Side-chain swaps in a minibinder against a Paenibacillus YopX domain protein

The starting design was a 69-residue minibinder that sat with its second and third helices against a YopX protein domain-containing protein from Paenibacillus. All structures and outcomes described here were computed, and none was measured in a laboratory.

Target sequence: MREIKFAAWLTDHGKMSRAVTIRELIEMGPNSFNGNVKWLQYTGFHDDTHDQVEVFEGDVVQFEYEGEGHTCEVKYEGSGFMFVADSLPDGYLWASELIEFDGSYCWAEGVMVVGNVNADRGLAPKEGADKHEPV

Starting binder sequence: SAFEEAKRRIFERAAERFPDMSEEIEAQVRRFIRSLLLGYAQEFGDNYEKHEDFLLQIVFSQASYLMNQ

The two are predicted to dock like this:
Amino acid sequence: MREIKFAAWLTDHGKMSRAVTIRELIEMGPNSFNGNVKWLQYTGFHDDTHDQVEVFEGDVVQFEYEGEGHTCEVKYEGSGFMFVADSLPDGYLWASELIEFDGSYCWAEGVMVVGNVNADRGLAPKEGADKHEPV
Amino acid sequence: SAFEEAKRRIFERAAERFPDMSEEIEAQVRRFIRSLLLGYAQEFGDNYEKHEDFLLQIVFSQASYLMNQ
């Protein structure tokens, strides 16, 4: 049972909100979603780091695939989430190919969140957004 | 199905409110509506009409953002 919740990129303030469920949104009322908000979907899985970062739509992630390192944007396409980067053989990889479970805990094997395209515009995968710091 | 009908109805209302959406923006709005209604159904089942006006406000906010970026 995948938890469905959304984080908001608050464009007027240049910051990301905490994630909220639909019930929470209804309880917060109309002021919580005034214009200039970009809603970003929680994927339902965590990254594979000690911090166990929840992975959201628009996140920039790094992982090794078929012996090569990749920096990808997380996108929702149709019925699933994808890691998208020109460096991947098909330009994308379905996130489900890396998903692991332990009980109710779900993570993407070998994946590390390094930022989000909304907060960190220079991290977009098509521009080779690697920074010189550890990820 | 109730889900597909709610999805269609909500998109129709978004398209009326924002008639100049590009095909790319329409696709993003449709995907957002789908995710929103899946999350709604987990909490309220097929009762989409109970909170339809609120759901529309959320969708209009997202569509407005996409139109103004």

On binder helix 2, Phe32 rested on target Phe6 and Trp39, and Ser35 hydrogen-bonded to target Gln41. Further along, Leu36, Tyr40 and Phe44 covered a target helix bearing Ile22 and Ile26, while Glu43 formed a salt bridge with its Arg23. On binder helix 3, His51, Phe54 and Ile58 lay across a hydrophobic patch that included target Leu25, Ile26 and Phe33, and Gln62 and Tyr65 met the target strand running from Val37 to Trp39. Each round was compared with the best design up to that point, called the parent.

In round 1, with Phe44→Met, the modelled association with the target improved. Methionine lay against target Arg23 and Ile26 as the ring had. Binder Glu43 gained hydrogen bonds to target Thr21 and the Ile22 backbone, although binder Phe54 left target Phe33. The more flexible side chain may have let its neighbour settle closer. This variant became the parent.

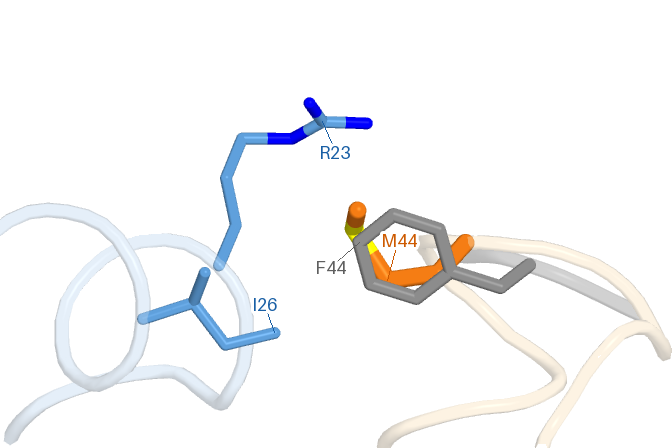
Phe44→Met beside target Arg23 and Ile26, with the old side chain in gray, the new one in orange and target residues in blue. Here and below, any dashes link polar atoms that lie close in one sampled model; the text goes by what most predictions agree on, which may be fewer bonds.

When Glu23→Pro was introduced in round 2, predicted binding stayed about the same. Neither residue kept up any contact with the target. Proline often disrupts a helix, but this site in helix 2 appeared to tolerate it. The parent was retained.

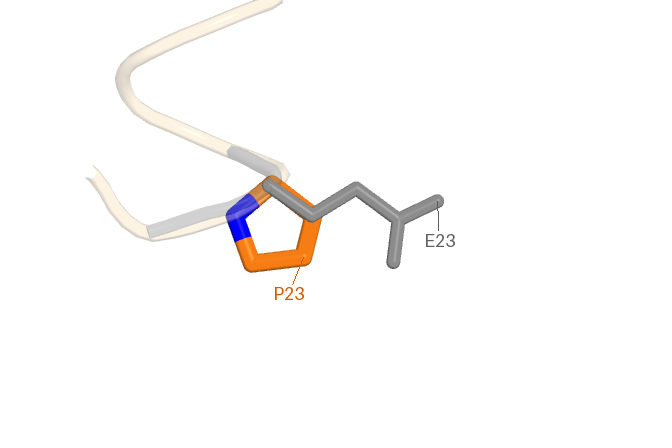
Glu23→Pro, with no target residue near enough to be drawn.

Predicted affinity for the Leu38→Asn + His51→Asp variant of round 3 went down. Position 38 only grazed target Ile4 before and after, and aspartate still met target Ile26, but binder Gln42 lost a hydrogen bond to the Ile4 backbone. A charge beside a hydrophobic residue may have been costly, though the two swaps could not be told apart. Neither was kept.

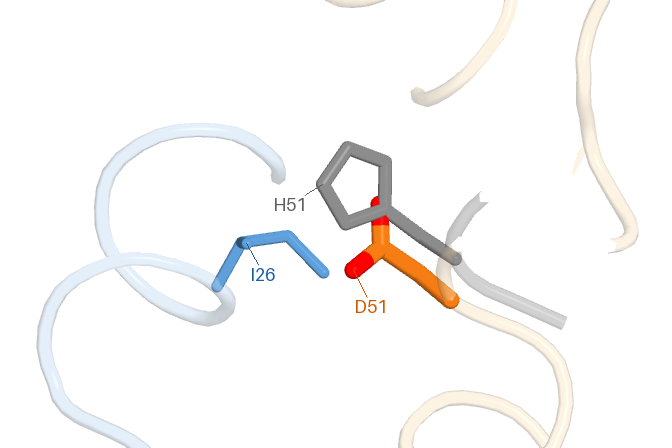
His51→Asp beside target Ile26.

For Ser35→Asp + Ala41→Glu in round 4, the computed change in binding was a decrease. Aspartate formed a salt bridge with target Arg2 but gave up serine's contact with target Phe6 and its hydrogen bond to Gln41. Position 41 stayed clear of the target, while binder Gln42 and Glu43 lost hydrogen bonds. The new charge pair apparently did not repay these losses, and the parent stood.

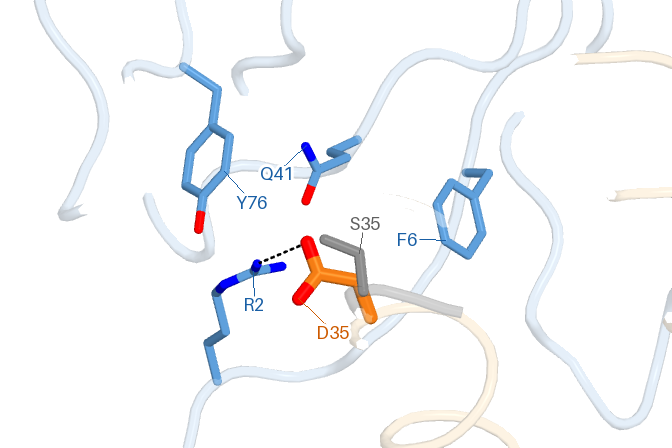
Ser35→Asp with target Arg2, Phe6, Gln41 and Tyr76.

When the binder took on His51→Met in round 5, the result was a large predicted loss of binding. Histidine had rested on target Ile26, whereas the variant could not be placed reliably on the target and was dropped. Methionine would ordinarily suit an isoleucine neighbour, so the contacts left the loss unexplained.

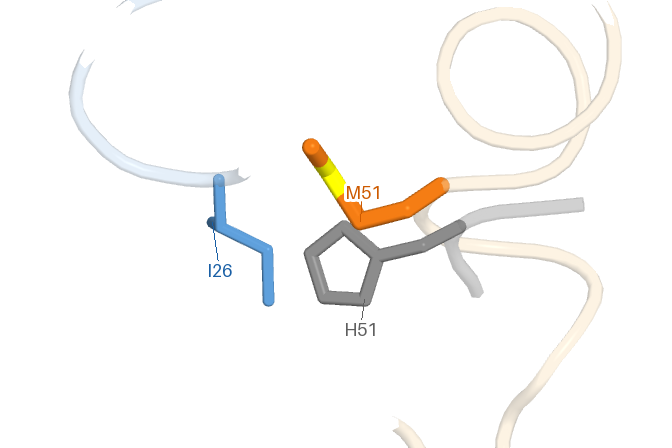
His51→Met beside target Ile26.

In round 6, Tyr48→Phe left predicted binding essentially where it was. Neither ring engaged the target, so the hydroxyl had no direct interaction to lose. Binder Glu43 gained a hydrogen bond to the backbone of target Arg23 as binder Gln42 lost one to that of target Ile4. The swap was not carried forward.

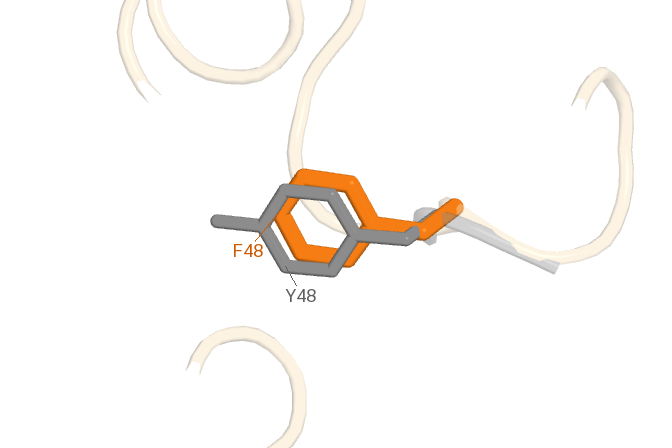
Tyr48→Phe, with no target residue within drawing distance.

With Tyr40→Asn + Gln57→His in round 7, the modelled association deteriorated sharply. Tyr40 had covered target Ile22 and Ile26, while Gln57 had only brushed target Pro30. No dependable arrangement emerged for the variant, so the likely cause, removal of a large ring from a hydrophobic patch, remained an inference. The parent was unchanged.

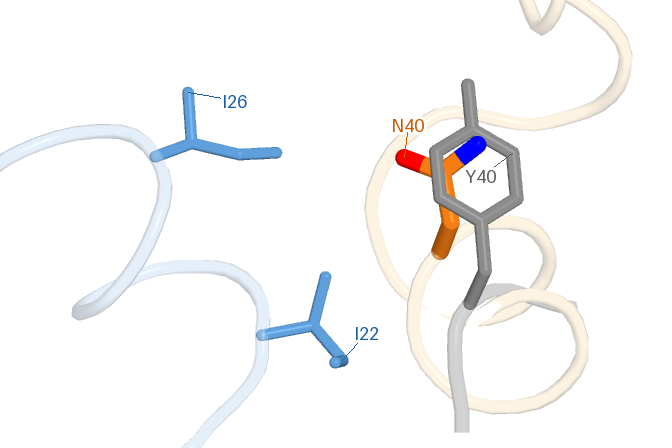
Tyr40→Asn with target Ile22 and Ile26.

When Glu23→Pro + Phe32→Leu was introduced in round 8, predicted binding improved greatly. Pro23 again stayed away from the target and had been neutral alone in the same parent, which pointed to Leu32. Leucine kept the contacts with target Phe6 and Trp39, and its smaller size may have allowed helix 2 a better seat. Binder Leu36 now reached Phe6, and binder Arg31 formed a salt bridge with target Glu57. Binder Glu43 exchanged its salt bridge with target Arg23 for a hydrogen bond to that residue's backbone. Both swaps entered the parent.

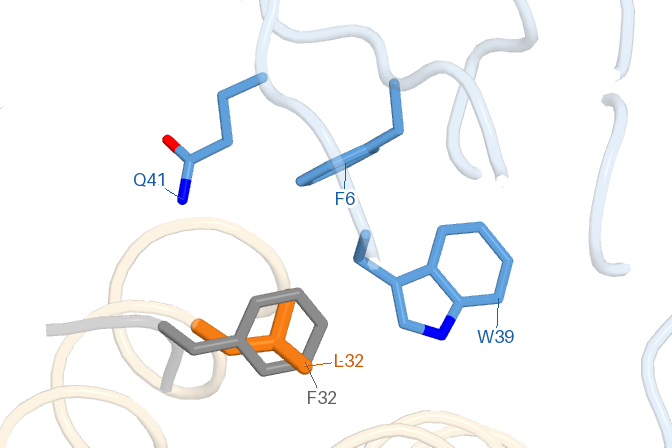
Phe32→Leu with target Phe6, Trp39 and Gln41.

Predicted affinity for the Gln62→His + Ser64→Thr variant of round 9 went up. Histidine preserved glutamine's contact with target Trp39 and the hydrogen bond to its backbone, and also leaned on target Lys38. Ser64 had hydrogen-bonded to target Asn36, whereas threonine, larger by a methyl group, bonded to the Gly35 backbone and nestled against both residues. Binder Tyr65 and Asn68 lost their contacts with Asn36. Added packing from either swap may have outweighed that loss, and both were carried forward.

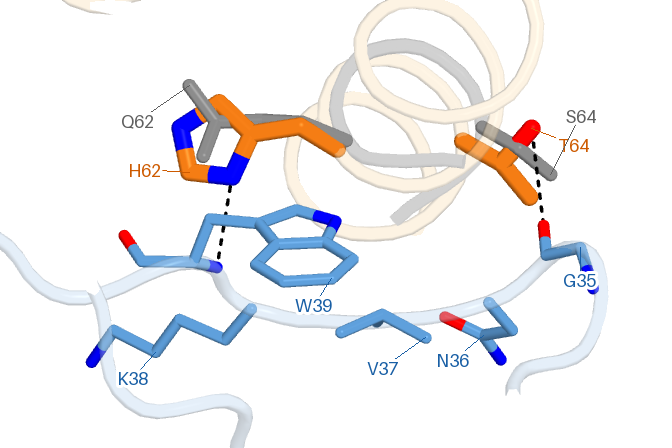
Gln62→His + Ser64→Thr along target Gly35, Asn36, Val37, Lys38 and Trp39.

For Tyr40→Trp + Leu55→Gln in round 10, the computed change in binding was negligible. Tryptophan covered target Ile22 and Ile26 and extended to Leu25, while position 55 lost its faint touch on Ile22. Elsewhere gains and losses seemed to cancel, as when binder Glu43 met Ile22 and binder Leu36 left it. The parent was kept.

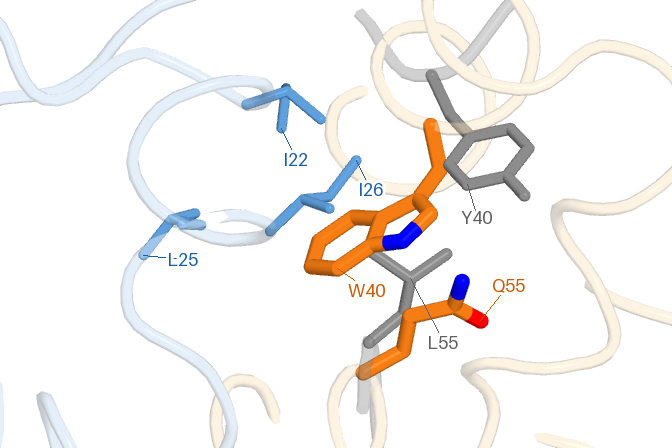
Tyr40→Trp + Leu55→Gln with target Ile22, Leu25 and Ile26.

When the binder took on Ser61→Gln + Thr64→Ser in round 11, the result was a large loss of predicted binding. In the parent, Ser61 sat against target Gly35 and Val37, hydrogen-bonded to Trp39, and shared a backbone-to-backbone hydrogen bond with Val37. Glutamine reached the backbone of target Phe33 but lost the Gly35 contact and the Val37 bond, and position 64 disengaged. The longer side chain may have held helix 3 away from the strand. Both swaps were discarded.

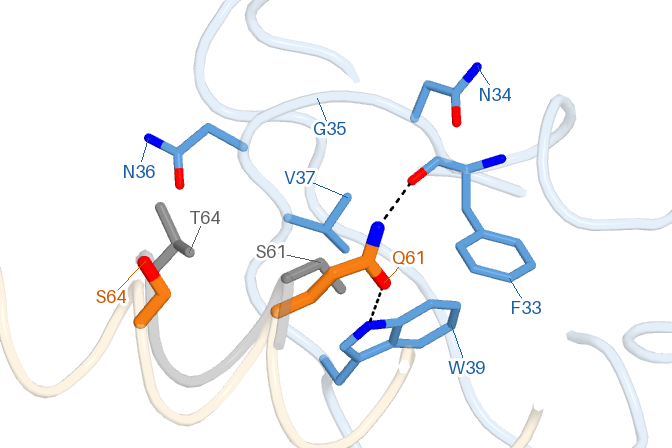
Ser61→Gln + Thr64→Ser with target Phe33, Gly35, Asn36, Val37 and Trp39.

In round 12, Leu36→Met + His62→Thr pushed predicted binding downward. Methionine kept target Ile22 but no longer met Phe6. Threonine added hydrogen bonding to the backbone of target Val37 but stopped packing against Trp39, and the salt bridge from binder Arg31 to target Glu57 disappeared. New hydrogen bonds, including those from binder Arg34, apparently failed to compensate, and the parent stayed.

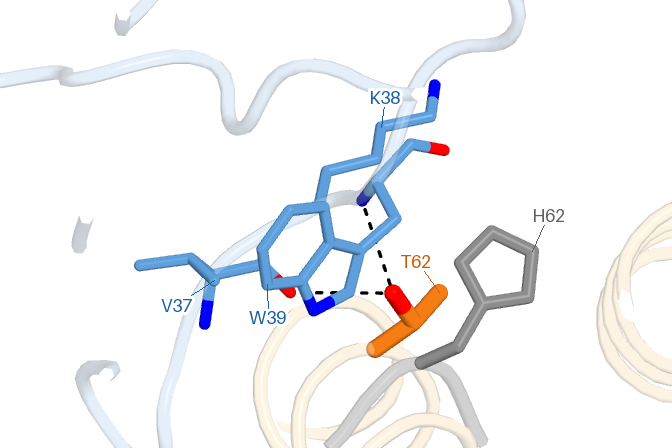
His62→Thr with target Val37, Lys38 and Trp39.

With Glu43→Ile + Tyr65→Val in round 13, the modelled association deteriorated. Isoleucine touched target Ile22 and Arg23, but glutamate's hydrogen bonds around Thr21 and the start of that helix were gone, and binder Leu36 and Tyr40 came off Ile22. Valine retained tyrosine's target partners, Thr11, Val37 and Lys38, and added Asn36. Position 43 therefore seemed the likelier cause, though it was not tested alone. Neither swap was adopted.

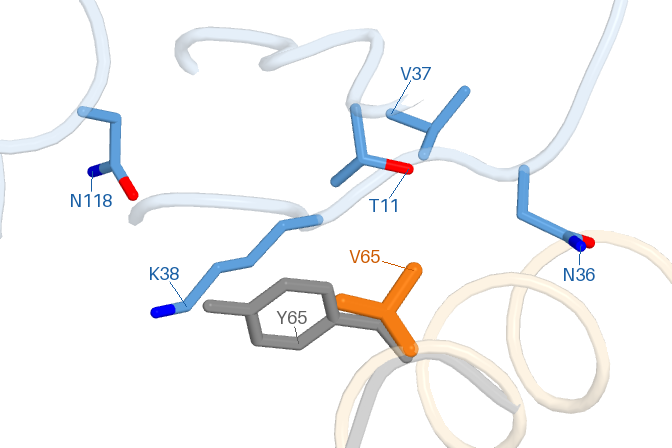
Tyr65→Val with target Thr11, Asn36, Val37 and Lys38.

When Ser35→His + Ser61→Asn was introduced in round 14, predicted binding weakened greatly. Histidine kept the contacts with target Phe6 and Gln41 and added Tyr76. Asparagine, however, traded all of serine's contacts for a hydrogen bond to the backbone of target Phe33, and binder Thr64 no longer packed against target Gly35 and Asn36. The resemblance to round 11 suggested crowding at position 61. The parent was retained.

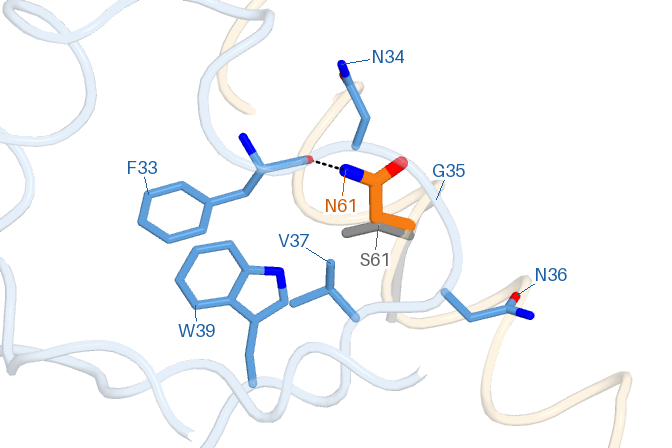
Ser61→Asn with target Phe33, Gly35, Asn36, Val37 and Trp39.

Predicted affinity for the Gly39→Asp + His62→Leu variant of round 15 fell steeply. Glycine had only skimmed target Ile4 and Ile22, whereas aspartate set a charge against Ile22. Leucine met target Phe6 and Trp39 but could not supply histidine's hydrogen bond to the Trp39 backbone. The binder shifted, taking Arg31 off target Glu57 and Tyr76, and Leu32 off Phe6. Either swap could have caused the movement, and neither was kept.

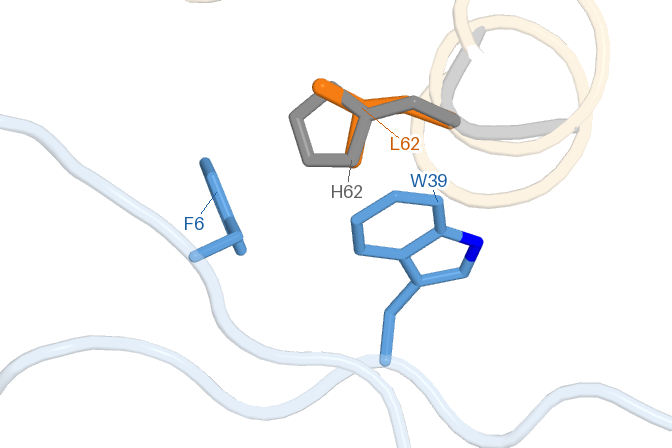
His62→Leu with target Phe6 and Trp39, the old binder laid onto the new pose.

For Ser61→His + His62→Trp in round 16, the computed change in binding was a large decrease. Both original residues had hydrogen-bonded to the target strand bearing Val37 and Trp39. Two bulkier side chains probably did not fit there, but the variant's position was too uncertain for contacts to be read. The parent stood.

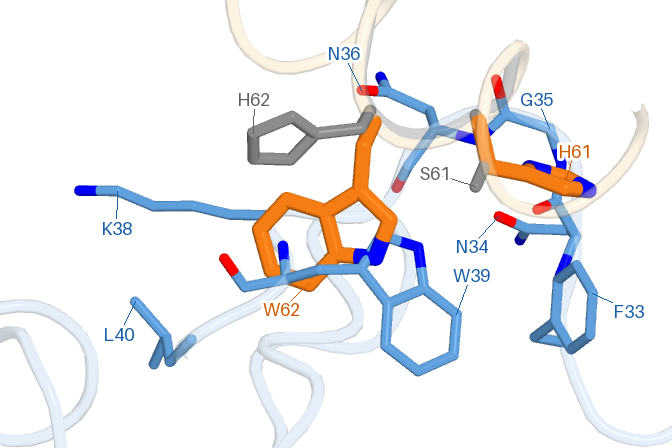
Ser61→His + His62→Trp near target Phe33, Gly35, Lys38 and Trp39, the variant laid onto the parent's pose.

When the binder took on Gln42→Val + Ser61→Trp in round 17, the result was a severe predicted loss of binding. Valine still touched target Met1 but lacked glutamine's hydrogen bond to the Arg2 backbone. Tryptophan met only target Phe33, abandoning Gly35, Val37 and Trp39, and binder Thr64 again lost its packing. This too was consistent with a shortage of room at position 61, and the variant was set aside.

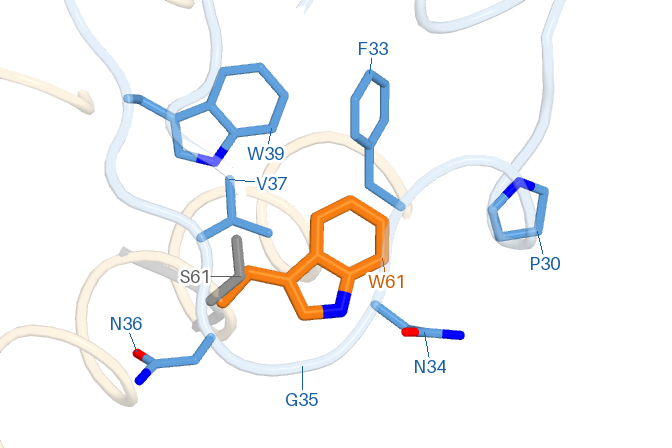
Ser61→Trp with target Pro30, Phe33, Gly35, Val37 and Trp39.

The best design overall was the parent established in round 9, carrying Glu23→Pro + Phe32→Leu + Phe44→Met + Gln62→His + Ser64→Thr. It was predicted to bind far better than the starting design, and its interface was modelled with confidence.

Final binder sequence: SAFEEAKRRIFERAAERFPDMSPEIEAQVRRLIRSLLLGYAQEMGDNYEKHEDFLLQIVFSHATYLMNQ

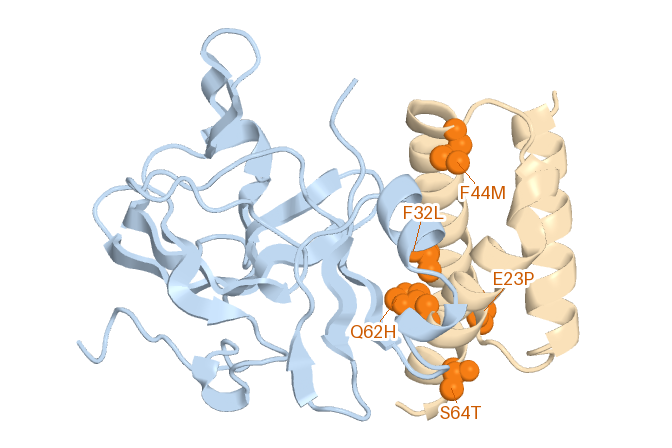
The whole final complex, with the target in pale blue, the binder in pale orange and the side chains that differ from the start as orange spheres.

On binder helix 2, the predictions favored aliphatic side chains over phenylalanine at two sites: leucine at 32, against target Phe6 and Trp39, and methionine at 44, against target Arg23 and Ile26. They also favored keeping Leu36 and a large aromatic residue at 40 over target Ile22. Polar contacts framed this core, with binder Arg31 meeting target Glu57, Ser35 meeting target Gln41, and Glu43 meeting target Thr21 and the adjoining backbone. Swaps at 23 and 48, off the interface, made little difference alone.

On helix 3, the predictions favored histidine at 51 and a close approach to target Gly35 through Trp39. That approach was best served by a small serine at 61, a residue such as histidine at 62 that could both pack and hydrogen-bond, and threonine at 64. The changes to avoid, inferred mostly from paired swaps, were methionine at 51, aspartate at 35, 39 or 51, hydrophobic replacements for the hydrogen-bonding residues at 43 and 62, and, most consistently, a bulkier side chain at 61.